# Editing a helical minibinder against the repressor YvoA

This site on YvoA, an HTH-type transcriptional repressor from Bacillota, poses a mixed chemical problem. Leucines and tyrosines lie beside acidic side chains and loops with exposed backbone, so a binder must cover nonpolar surface without stranding polar groups away from water.

Target sequence: MDLDYFKKTFKLDSTSSEPMYKQISNYLKRMIQMGILKEGDQMIPEVTICNELNVSRSTVRLAMAELLDEGLLVRYRGKGSYVADNRMKRPINYLYNFTESMHDIGAQASSVVLNAEVLSEIPEEVREKLQLPKEQRKVFYLHRIRCGNKEPMLVEHTYIPYYLCNGIEAYDFSSISLYYILDSLYGLEPYHATETIEAVNMTEDERKILRCQKNIPAFRIKRISHTETGLIYEYTESTSRSDRNVFQLELYKNQTAGKNPVNIQRNFRRD

Starting binder, 80 residues: GEDYMEIVAGMTPNEIVMYFHVRFMDLARAGKLDEAEKFIDEVERQVEEDESLSREKTMAIFREIRFMKRILRKWRAMAQ

A model of the two together, with the target as the first chain:
Amino acid sequence: MDLDYFKKTFKLDSTSSEPMYKQISNYLKRMIQMGILKEGDQMIPEVTICNELNVSRSTVRLAMAELLDEGLLVRYRGKGSYVADNRMKRPINYLYNFTESMHDIGAQASSVVLNAEVLSEIPEEVREKLQLPKEQRKVFYLHRIRCGNKEPMLVEHTYIPYYLCNGIEAYDFSSISLYYILDSLYGLEPYHATETIEAVNMTEDERKILRCQKNIPAFRIKRISHTETGLIYEYTESTSRSDRNVFQLELYKNQTAGKNPVNIQRNFRRD
Amino acid sequence: GEDYMEIVAGMTPNEIVMYFHVRFMDLARAGKLDEAEKFIDEVERQVEEDESLSREKTMAIFREIRFMKRILRKWRAMAQ
């Protein structure tokens, strides 16, 4: 937002019962809500606002402090204040969690580790999905069957950039939560994930692993996970039985501002 | 020491975040929480003084600094 727009669209009302700092903060909030001030935009400097409105520095500081306290601005020391991205701070911890999904249907979660190793040669697709730095060629690879009441539900191939998780191969992920270890020991807290879902034919190996007596279709799910700072720490490709898994979407009519566009629930059937 | 802004100058924002995250967590997991704090402070000092990085890269570094500080507070609380 430029200064000319500010001059044309905002005037203090000295006859109002509302404090001047509140008039300023409410105006700036409206500009953020309307998208005139966008995420990443630098806020008009305090001194500029003081000069244009003929108000004290303490009045403008109170207005800015309110925006900062509400998380609408972020201050970077030596760089100024910028409009925050409030719409991107949604945690993802419960969108997909196999153990919690099993609990929701009254099943006991368990896992079988088929392979766990550090790989120096990985598929190009994995390298691209993880956006690995040129010098980082290793991933931790984890291949697991995920089970409900000891019955196979899905099989996963998980890839994690190894230098984010040095030493992780010492843990037994048949009994320990991968996400717990990533968070508690490596600071890799889940925040955002992108998933694609594709209908596929099972391979013969997948059918055997999942103990499917019939040739049924499956869902192939590819997940890329990020921390709140956008650090990509996981790529997981899983194959889920179509006879034990249903995806639910909750859709909302024409909602705007501050929303995640889609929330996907994964529901596993007991029978 | 090290000139972190020069080291990261050719990196993408994701690579920069990854670089600082790993350096910080290596110190923290080794139990060197005071050194981890000094590392964060030095990165912060350098990015505040830097004029060469793009705005996108600068913001990525500040976001990671906040994240590392939050992790450090959490780890210091568990050590008590």

The binder's helix 2 lies across target Y163, Y186 and L231, while helix 4 runs from target Y76 past T229 to L185. All structures and binding effects here are computed, and none of these binders has been made or assayed. Each variant is compared with the working design, the best one so far.

## D50T

D50T appears inconsequential for predicted binding. This binder loop residue hydrogen-bonds to target K79 through its backbone, which threonine supplies just as aspartate does. The working design keeps D50.

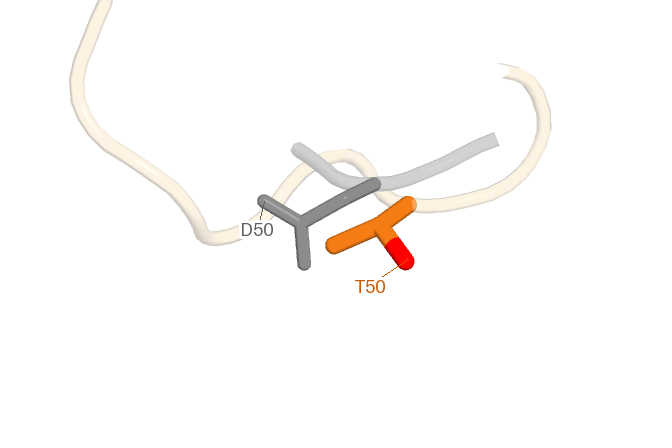
D50T has no target residue near enough to draw; close-ups show old side chains in gray, new ones in orange and target residues in blue. Here and below, any dashes link polar atoms that lie close in one sampled model; the text follows the consensus of the predictions, so the two can differ.

## M18V

When M18V is introduced into helix 2, predicted binding is essentially unchanged. Valine still meets target Y163 and L231 but no longer reaches P133, and binder H21 and V22 lose target L188 and L164, respectively. These contacts seem dispensable here, and M18 stays.

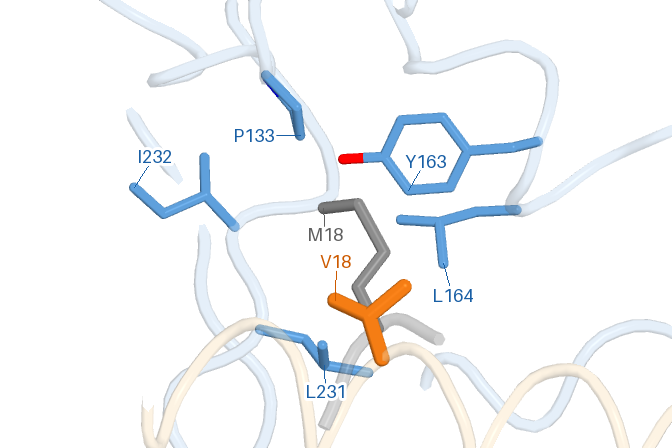
M18V among target P133, Y163, L164 and L231.

## V17I and E64I

The predicted affinity conferred by V17I and E64I exceeds that of the working design. In helix 2, isoleucine rests against target T229 and L231, which valine only grazes. In helix 4, I64 gives up glutamate's hydrogen bond to T229. Added nonpolar contact may outweigh that loss and some lost packing elsewhere on helix 2, but neither edit is tested alone. Both are carried forward.

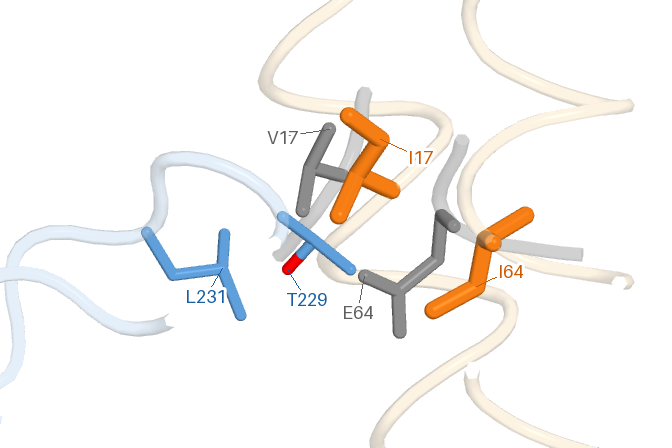
V17I and E64I with target T229 and L231.

## F67V and W75V

Together, F67V and W75V appear detrimental to predicted binding. Both strip an aromatic ring from helix 4. V67 keeps target E228 and T229 but loses G187, while V75 loses tryptophan's contact with target S184 and L185. Valine is probably too short to cover these surfaces, and the pair is dropped.

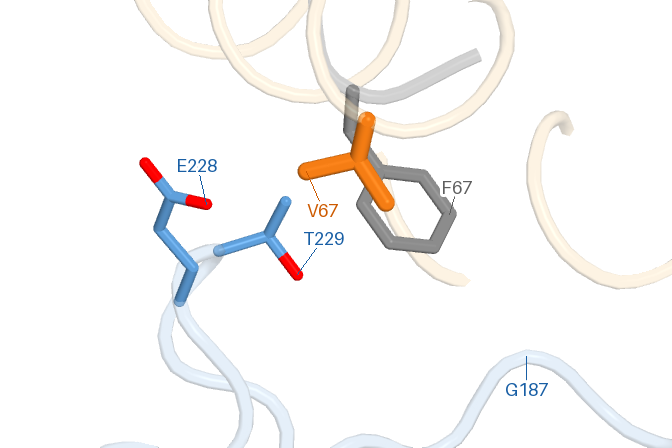
F67V beside target G187, E228 and T229.

## M25Y and R70K

When M25Y and R70K enter the working design, predicted binding is greatly weakened. Beforehand, M25 in helix 2 lies against target Y186 and G187, and R70 in helix 4 forms salt bridges with target E189 and E228. The variant cannot be placed reliably on the target, so its contacts offer no explanation. A rigid ring might crowd the site, or lysine might bridge the acids less well. Neither edit is kept.

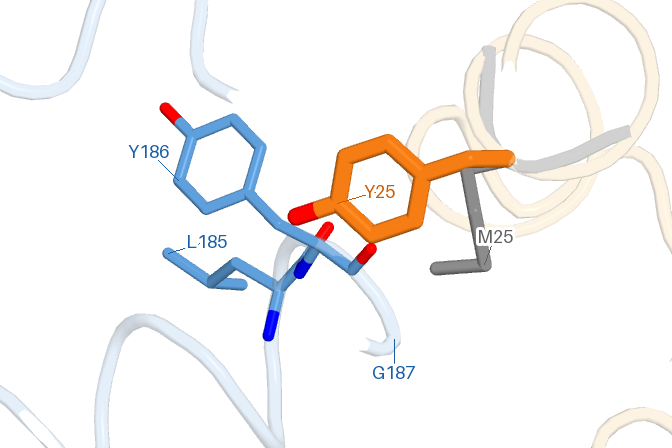
M25Y, overlaid on the earlier design's pose, with target L185, Y186 and G187.

## H21M and W75Y

The modelled affinity with H21M and W75Y trails that of the working design. In helix 2, methionine cannot reproduce histidine's hydrogen bond to the backbone of target Y186, and it settles against Y163, L164 and L231 as the binder shifts. Binder Y75 only brushes target L185 and Y186, where tryptophan rests on S184 and L185. Either loss could loosen the original pose, and both edits are discarded.

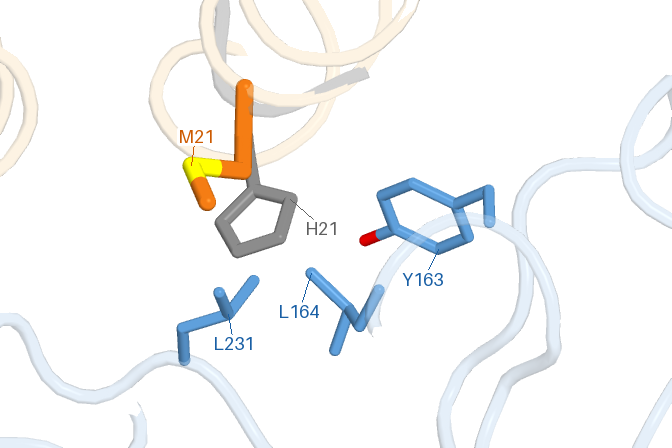
H21M with target Y163, L164 and L231, the old binder overlaid on the new pose.

## F67Y and M78R

F67Y with M78R appears beneficial to predicted binding. Tyrosine keeps a ring against target E228 and T229 and adds hydrogen bonds to the backbone of G187 and E189. Farther along helix 4, arginine bonds to the backbone of target S184, where methionine has no lasting contact. Satisfying exposed backbone plausibly explains the gain, though the credit cannot be divided. Both edits join the working design.

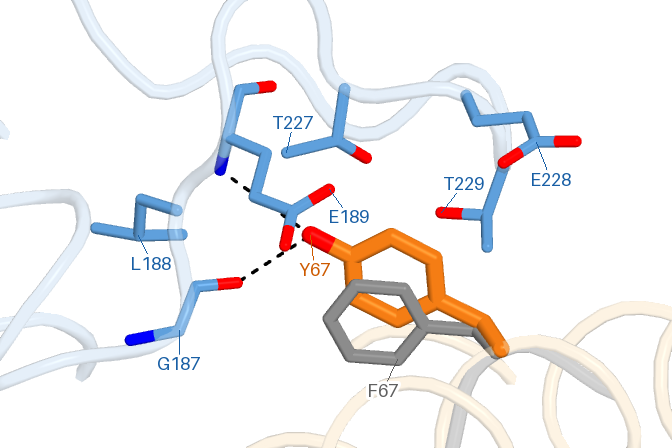
F67Y with target G187 to E189 and T227 to T229, the old binder overlaid on the new pose.

## N14Q

Introducing N14Q into helix 2 leaves computed binding about the same. Asparagine skims target Q131, whereas the longer glutamine leans on target L231. A new contact need not bring a net gain, and N14 remains.

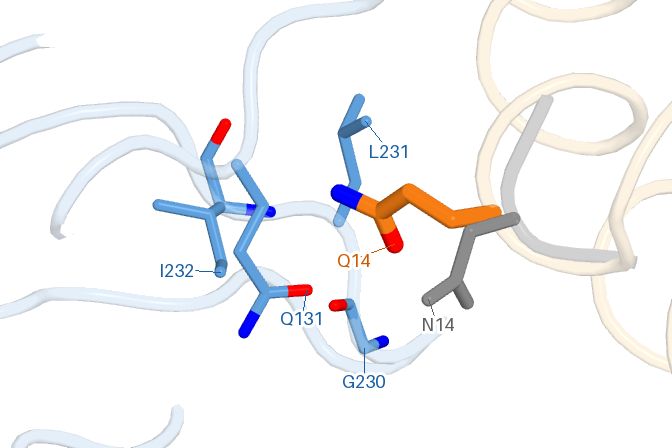
N14Q near target Q131, G230, L231 and I232.

## E15K and R29Y

The affinity expected from E15K and R29Y, both in helix 2, falls below that of the working design. K15 trades contact with target P133 for a salt bridge to E135. Y29 still touches target L185 but loses arginine's hydrogen bond to its backbone and the contact with Y186, while binder H21 loses packing against target G187 and L188. These losses may outweigh the new charge pair, and neither edit is retained.

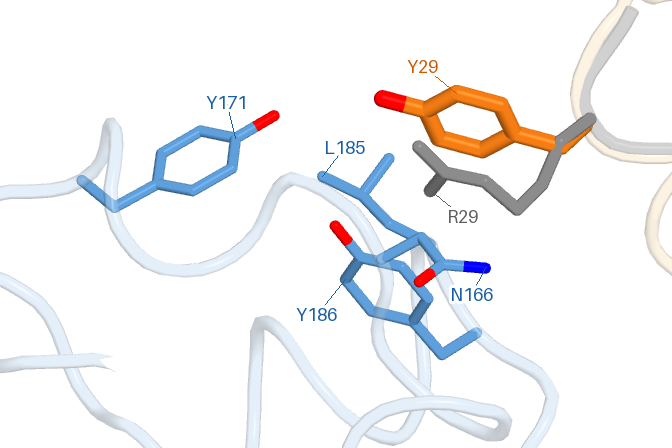
R29Y with target N166, Y171, L185 and Y186.

## M59A and Y67M

M59A with Y67M appears to harm modelled binding. Both sit in helix 4. Alanine cannot reach target Y76, and M67 retains target E228 and T229 but loses T227 and the hydrogen bonds to the backbone of G187 and E189. Lost packing and lost polar bonds may both contribute. The working design is unchanged.

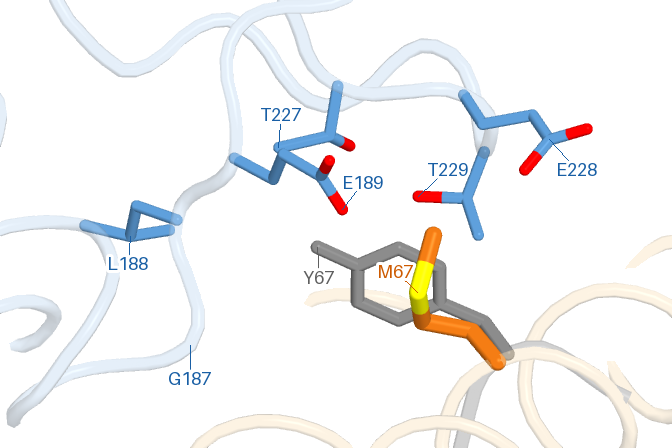
Y67M beside target G187 to E189 and T227 to T229.

## E15D and K74A

When E15D and K74A are introduced, predicted binding weakens. D15 preserves the contact with target P133, but A74 in helix 4 forfeits the salt bridges to target D183 and E189, and binder I71 also loses E189. Removing a positive charge from this acidic patch is the likelier cause, though it is not isolated. The pair is set aside.

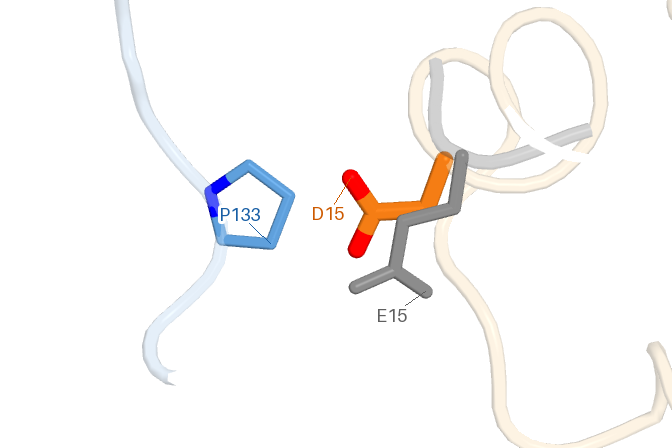
E15D next to target P133.

## I17F

The predicted affinity conferred by I17F roughly equals that of the working design. The ring extends this helix 2 contact from target T229 to G230 and L231, and binder N14 and R63 gain hydrogen bonds to the target backbone. The contacts do not explain why no benefit follows. I17 stays.

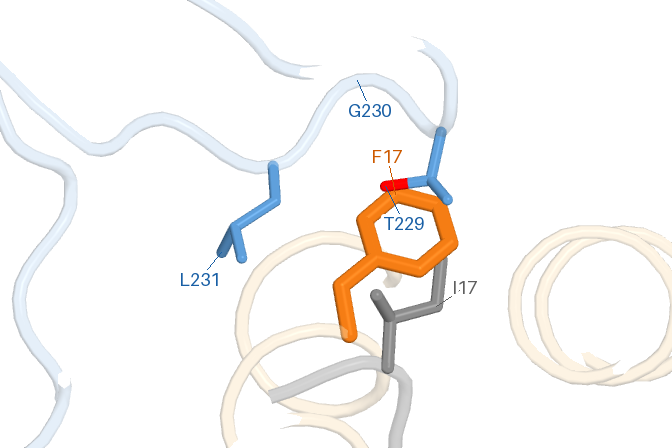
I17F against target T229, G230 and L231.

## N14S and E51Y

N14S with E51Y appears to make little difference to computed binding. Serine loses a faint contact with target Q131, while tyrosine in the binder loop gains an equally faint one with target K79. Both positions seem peripheral in this design, and neither edit is adopted.

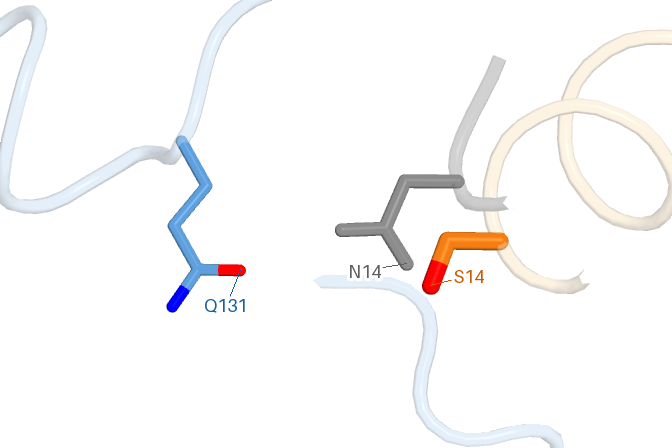
N14S near target Q131.

## M18G

When M18G is introduced, predicted binding improves greatly. Methionine lies against target P133, Y163 and L231, whereas glycine scarcely meets the latter pair. The gains come elsewhere: binder N14 hydrogen-bonds to target Q131, binder V22 reaches target L164, and binder R63 bonds to the backbone of target T229.

Glycine usually destabilizes a helix, but removing the side chain may let helix 2 seat better. The branched valine tried earlier, in a different background, may be too bulky to allow this. M18G is carried forward.

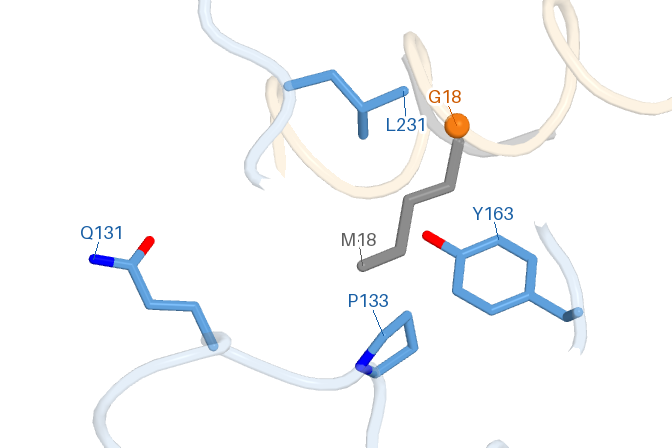
M18G with target Q131, P133, Y163 and L231.

## R66L and W75V

The modelled affinity with R66L and W75V trails far behind that of the working design. In helix 4, L66 loses arginine's glancing contacts with target V74 and Y76, and V75 loses target L185. Binder Y67 also gives up its hydrogen bond to target E189, as does binder N14 to target Q131. The result fits a need for tryptophan at position 75, but R66L may contribute too. Both edits are rejected.

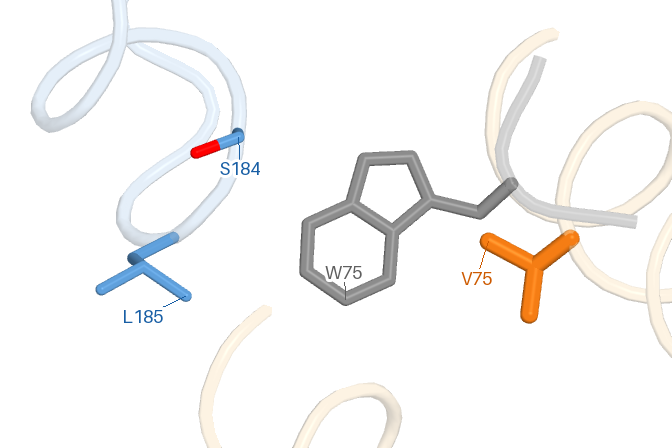
W75V beside target S184 and L185.

## The design with V17I, M18G, E64I, F67Y and M78R

The best design overall carries these five edits. It has a confidently modelled interface and is predicted to bind far better than the starting binder.

Final sequence: GEDYMEIVAGMTPNEIIGYFHVRFMDLARAGKLDEAEKFIDEVERQVEEDESLSREKTMAIFRIIRYMKRILRKWRARAQ

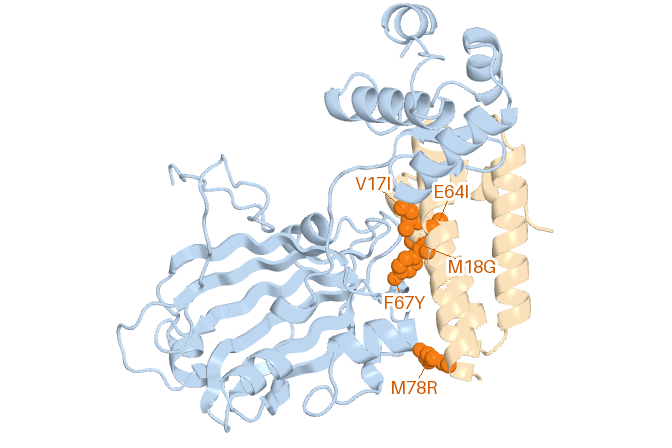
The final complex, with the target in pale blue, the binder in pale orange and side chains that differ from the start as orange spheres.

## What this target wants from a binder

The predictions favor side chains that hydrogen-bond to the target's exposed backbone from S184 to E189, as binder H21, R29, Y67 and R78 do. They also favor positive charges, binder R70 and K74, facing target D183, E189 and E228. Nonpolar cover comes from binder I17, V22, M25, M59 and W75, with phenylalanine tolerated at position 17. Most of these preferences are inferred from contacts and paired edits, and only glycine at binder position 18 shows a benefit in isolation.

The substitutions tried at binder positions 14, 50 and 51 change little. The predictions argue against shrinking the rings at binder positions 67 and 75, removing the charge at 74, replacing the hydrogen-bonding side chains at 21 and 29, or combining M25Y with R70K. They favor keeping those larger side chains engaged while leaving position 18 as small as possible.